# A helical minibinder against the glycine cleavage system H protein

The starting design was a helical minibinder of 82 residues, and its target was the glycine cleavage system H protein from Hexacorallia.

Target: MACIVLRRAAGILPVTLRSAAGNIHKLQAQASRSYSLTRHLLGERKFTKEHEWVSVDNGIATVGVSNYAQEKLGDIVFVQMPEVGDHFDKDTEFGALESVKAASDLFLPLTGKISEINTSLEETPSLVNESPYDNGWIVKMEVENPSELDDLMDEKAYDDFLENIEN

Starting design: DRFERIVRDMFDYFREWMRKREREYELSEEQRRFFEIMDVVLQRIEKRALKRESRKDRRRSIKAFENFLRFFQRRFFKLLRR

The binder's second helix lay across target Val77 and Val100 and brought arginines up to Glu98 and Asp105. Its third helix ran past target Phe88, Gln80 and Phe78 to Glu123. Nothing here was measured; every structure and outcome was computed.

Each round made swaps in the binder and compared the result with the baseline, the best design so far.

## Around the target's Phe78 and Glu98

We begin with Val41Asn + Arg75Val + Leu79Thr. Val41 had rested on target Glu98, Arg75 had hydrogen-bonded to the backbone of target Glu123, and Leu79 had no lasting partner. The binder was predicted to hold on much more loosely than the baseline. It could not be placed reliably on the target, and no single swap could be blamed.

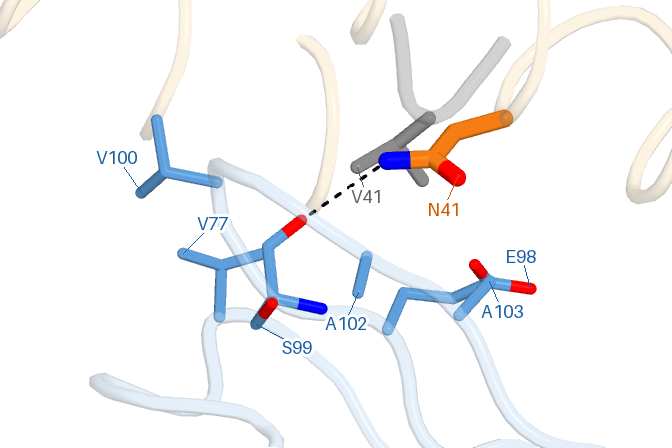
Val41Asn near target Val77, Glu98 and Val100, with the old side chain gray, the new one orange and the target's residues blue. Only one of the repeated predictions is pictured each time, with dashes for its possible hydrogen bonds; the description keeps to bonds found in a majority of the models.

Phe71Ser replaced a ring that lay against target Phe78 and Glu122. This yielded a firmer predicted grip and became the baseline. The serine hydrogen-bonded to the backbone of target Glu122, and the binder shifted: its Arg48 reached target Glu93, and its Arg75 met the target's Val77 backbone and Glu123. A small polar side chain may have let the helix settle more comfortably.

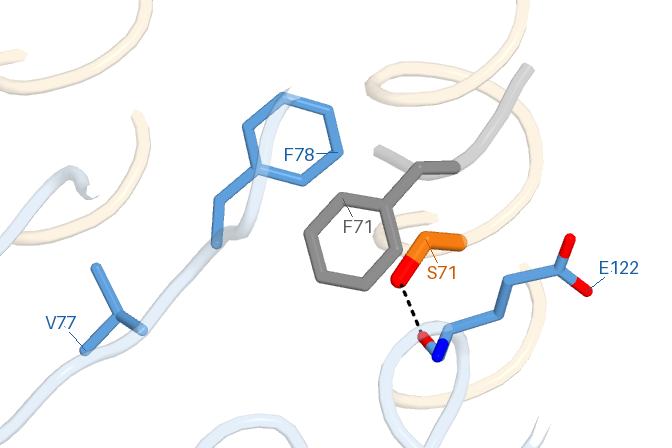
Phe71Ser with target Val77, Phe78 and Glu122.

Next came Arg48Ile, where the arginine had formed salt bridges with target Glu93, Glu98 and Asp105. The variant was a far worse binder in the prediction, with no dependable placement. Isoleucine presumably offered that acidic cluster neither charge nor hydrogen bonds.

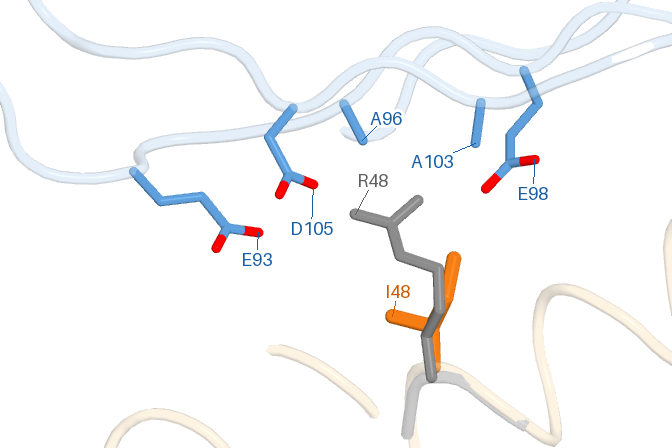
Arg48Ile, laid onto the earlier pose, with target Glu93, Glu98 and Asp105.

Ile45His changed a residue that leaned on target Phe78. It was expected to lower affinity. The histidine only grazed target Phe78, Gln80 and Glu98, suggesting that its polar ring fitted the aromatic surface less well than an aliphatic chain.

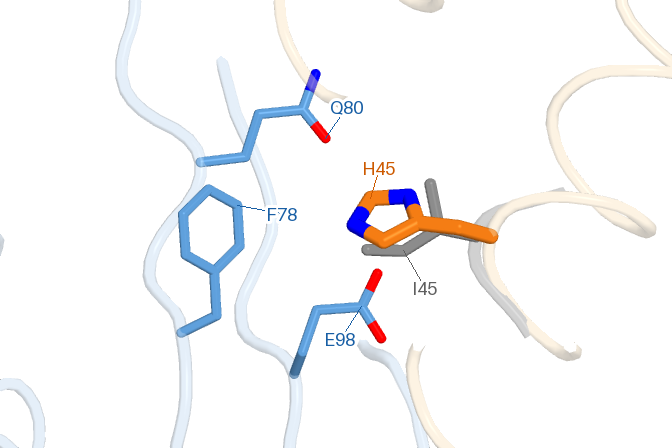
Ile45His with target Phe78, Gln80 and Glu98.

Arg48Val returned to the arginine facing the target's acidic cluster. By prediction, it probably bound much worse than the baseline. No trustworthy arrangement emerged, consistent with valine being too short and nonpolar to engage those carboxylates.

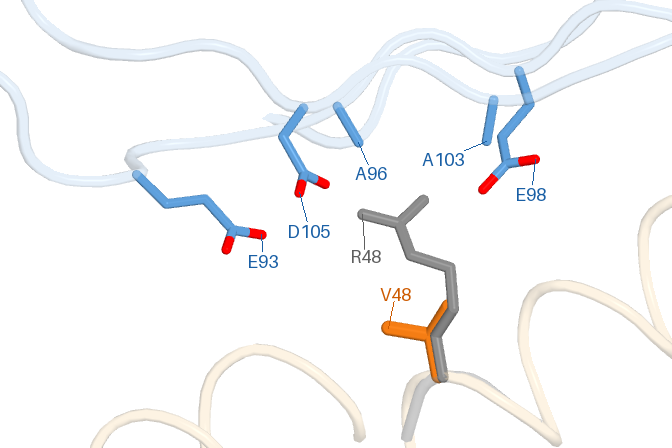
Arg48Val, laid onto the earlier pose, with target Glu93, Glu98 and Asp105.

Then came Arg44Leu + Arg60Leu + Arg75Tyr. Arg44 had paired with target Glu98 and the backbone of Ser99 and Ala102. Arg60 had lain on target Phe88, while Arg75 had engaged target Val77, Glu123 and Pro125. The computed effect on binding was strongly unfavorable, and the binder's position became uncertain. Removing so much positive charge opposite an acidic surface was a plausible cause, though the swaps could not be separated.

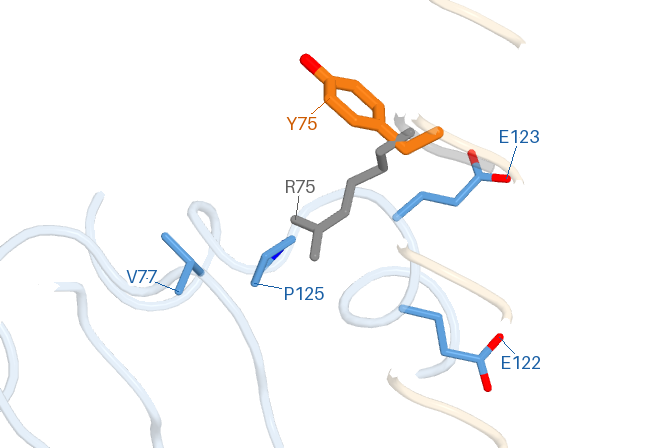
Arg75Tyr, laid onto the earlier pose, with target Val77, Glu122, Glu123 and Pro125.

## The edges of the interface

Asp39Leu altered a second-helix residue with no steady hold on the target. The binder was predicted to hold on more tightly, and this became the baseline. The pose shifted, but the leucine found no partner either, so the contacts left the gain unexplained.

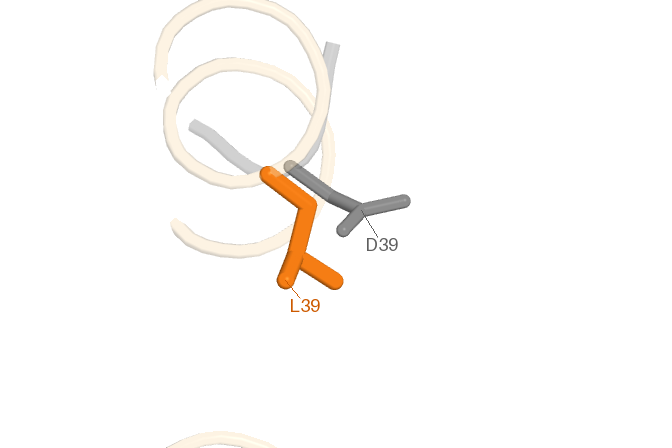
Asp39Leu, with no target residue close enough to be drawn.

Arg70Tyr replaced an arginine that just brushed target Glu122. The modelled grip was about as firm as before, and the baseline stayed. The binder moved and the tyrosine made no persistent contact, so that light touch seemed dispensable.

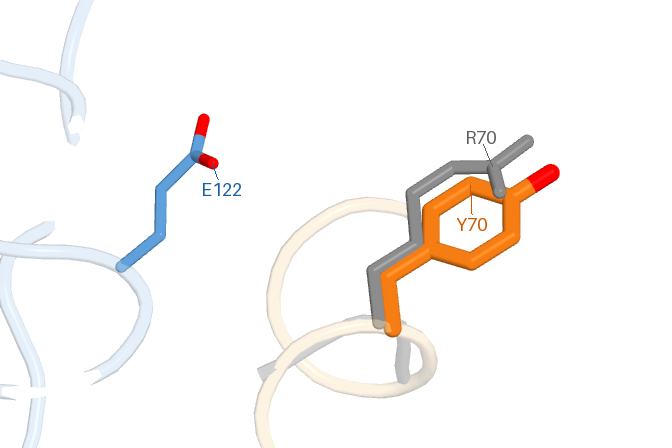
Arg70Tyr with target Glu122.

Met38Ser changed a residue that by now only skimmed target Val77. The variant was predicted to be a far worse binder. The serine lost that contact and the pose changed. So faint a touch hardly explained the drop; perhaps methionine supported the binder's own fold.

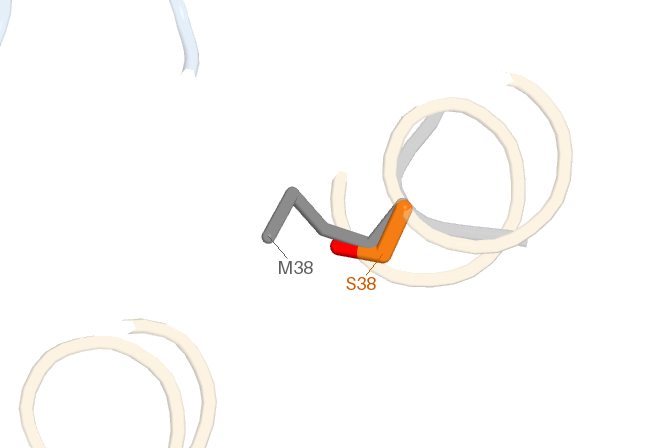
Met38Ser, with no target residue close enough to be drawn.

## The target's acidic patches and their neighbors

In Ile45Arg + Arg52Asp + Arg70Leu, the old residues had respectively lain on target Phe78, paired with Glu93 and brushed Glu122. The combination was expected to lower affinity. Arg45 hydrogen-bonded to target Gln80 and formed a salt bridge with Glu98, but Asp52 and Leu70 had no partners. As the binder shifted, its Val41 and Ser71 left target Phe78, and its Arg74 lost target Glu123. The new polar contacts apparently could not offset these losses.

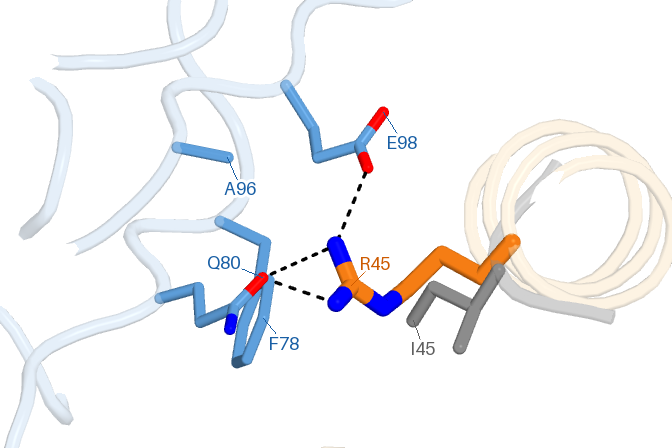
Ile45Arg with target Phe78, Gln80, Ala96 and Glu98.

Arg74Asn + Lys78Ile replaced residues that both formed salt bridges with target Glu123. In the model, this probably bound worse than the baseline. Asn74 lost contact and Ile78 scarcely reached the glutamate, although the shifted binder brought its Tyr13 onto target Leu6. Leaving Glu123 without either positive partner may have been the cost.

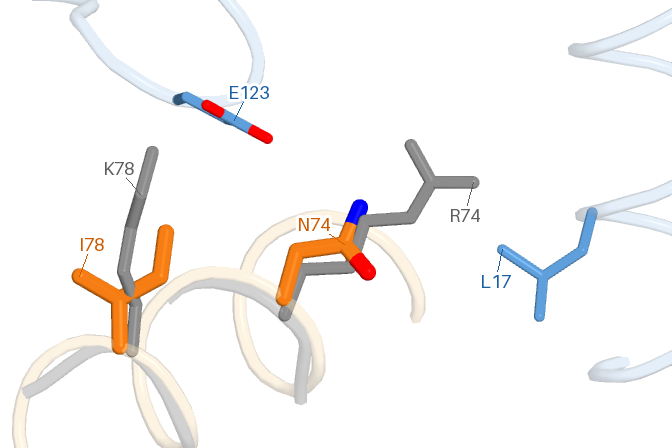
Arg74Asn + Lys78Ile with target Leu17 and Glu123.

Arg44Glu reversed the charge of the residue bound to target Glu98 and the Ser99 and Ala102 backbone. The predicted effect was strongly unfavorable. The pose moved, leaving the glutamate only faintly touching target Glu98. It likely repelled that residue, and it could not donate the arginine's hydrogen bonds.

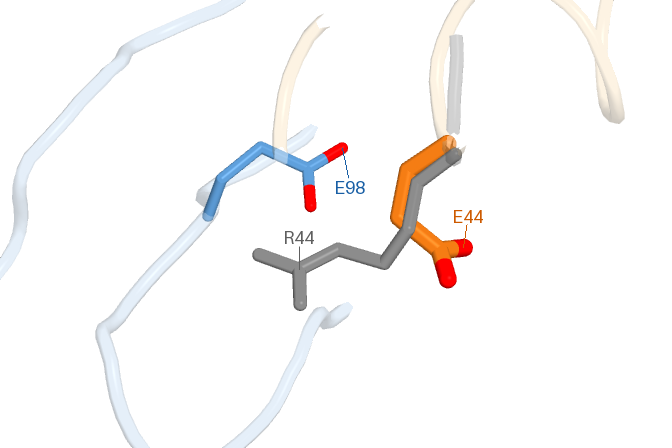
Arg44Glu with target Glu98.

Arg48Gln changed the arginine then bridging target Glu98 and Asp105. The binder was predicted to hold on more loosely. Glutamine only grazed target Gln80, Glu98 and Ala103, while binder Arg60 left target Phe88 for Glu93. The decline was milder than with isoleucine or valine, though from a different baseline. Polarity perhaps helped without replacing the charge.

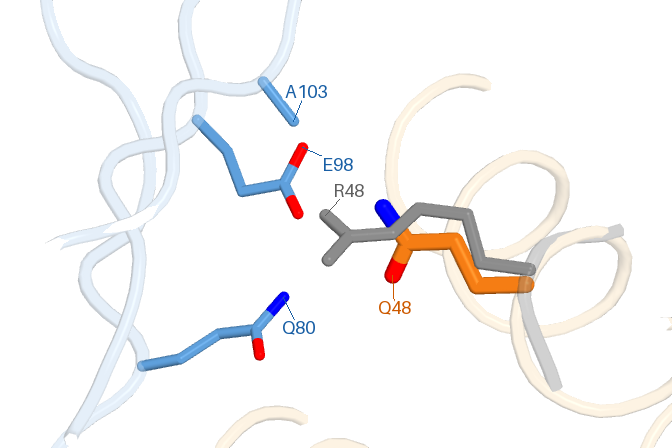
Arg48Gln with target Gln80, Glu98 and Ala103.

## The face bearing the target's Phe78, Gln80 and Phe94

Gln43Asp + Ile45Met combined a position lacking steady contact with the one resting on target Phe78. It yielded a firmer computed grip and became the baseline. Asp43 remained unpartnered, and Met45 kept the contact with Phe78. In the shifted pose, binder Arg48 gained target Ala103, while binder Val41 left target Phe78 and binder Arg74 lost its bridge to target Glu123. A flexible, nonpolar methionine may have suited the ring, but neither swap was tested alone.

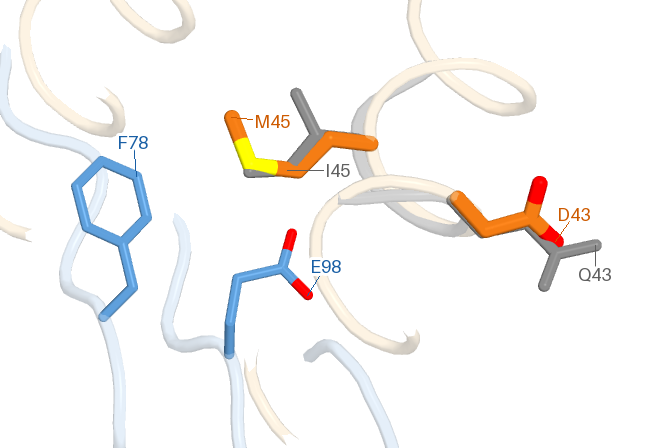
Gln43Asp + Ile45Met with target Phe78 and Glu98.

In Ala64Arg + Glu66Ser, the alanine had sat against target Gln80 and the glutamate had paired with target Arg8. The variant was a worse predicted binder. Arg64 stayed on Gln80 and added salt bridges to target Glu93 and Asp105, plus a hydrogen bond to the Gly95 backbone. Ser66 had no partner. The binder shifted, pulling its Met45 off target Phe78 and its Arg48 off target Glu98. The bulky newcomer may have displaced more valuable contacts, or the lost Arg8 pairing may have mattered.

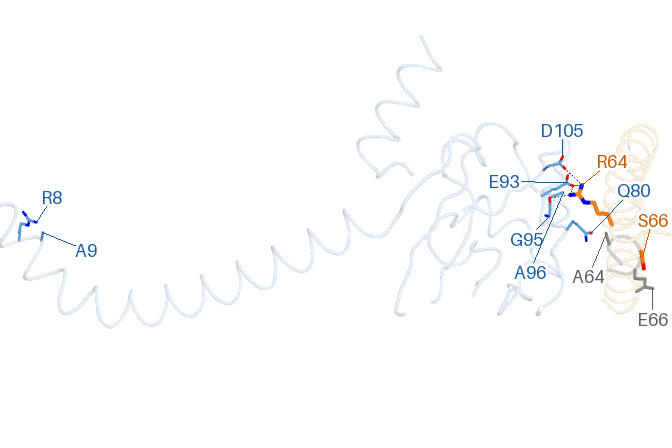
Ala64Arg + Glu66Ser with target Arg8, Gln80, Glu93, Gly95 and Asp105.

Asp12Gly + Arg60Met + Arg74Ser replaced an aspartate with no stable target contact, an arginine now lying on target Phe94, and another now paired with target Glu122. The set was expected to raise affinity and was carried forward. Gly12 stayed unengaged, Met60 lay against target Glu93 and Phe94, and Ser74 hydrogen-bonded to target Glu123. Binder Val41 regained target Phe78 and binder Lys56 met target Phe88, although binder Glu66 came near the like-charged target Glu83. Better packing was a possible reason, with no single swap isolated.

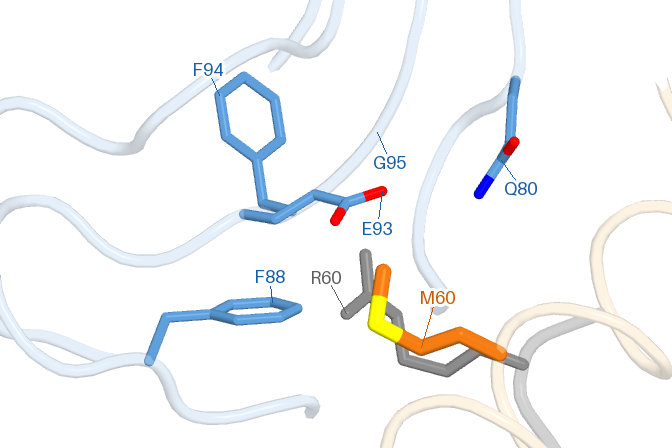
Arg60Met with target Gln80, Phe88, Glu93, Phe94 and Gly95.

## The whole interface

The best design carried Asp12Gly + Asp39Leu + Gln43Asp + Ile45Met + Arg60Met + Phe71Ser + Arg74Ser.

Final design: DRFERIVRDMFGYFREWMRKREREYELSEEQRRFFEIMLVVLDRMEKRALKRESRKDRRMSIKAFENFLRSFQSRFFKLLRR

It was predicted to bind far better than the start, with a confidently modelled interface in which its first helix also lay against target Ala2, Leu6 and Leu13.

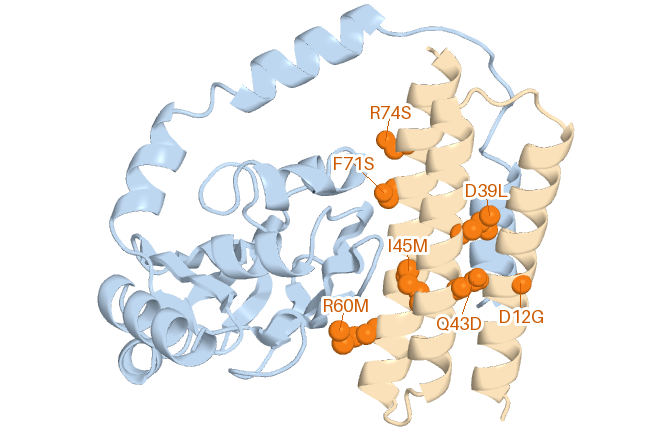
The final complex, target pale blue and binder pale orange, with side chains that differ from the start as orange spheres.

So what did this target want? Above all, the predictions favored arginines at binder positions 44 and 48, facing the target's Glu98, Glu93 and Asp105. They favored nonpolar cover for target Phe78, supplied by binder Val41, Met45 and Phe68, and a small hydrogen-bonding serine at binder position 71. Methionine at binder position 38 was worth keeping, and leucine at 39 was preferred, both for unclear reasons.

With less certainty, since these swaps came in groups, they favored methionine at binder position 60 and keeping binder Arg52, Ala64, Arg75 and Lys78. Serine served at binder position 74 with Lys78 still paired to target Glu123.

The predictions argued against reversing the charge at binder position 44, removing it at 48, or placing polar side chains at 45. New salt bridges did not rescue designs that also gave up packing on target Phe78.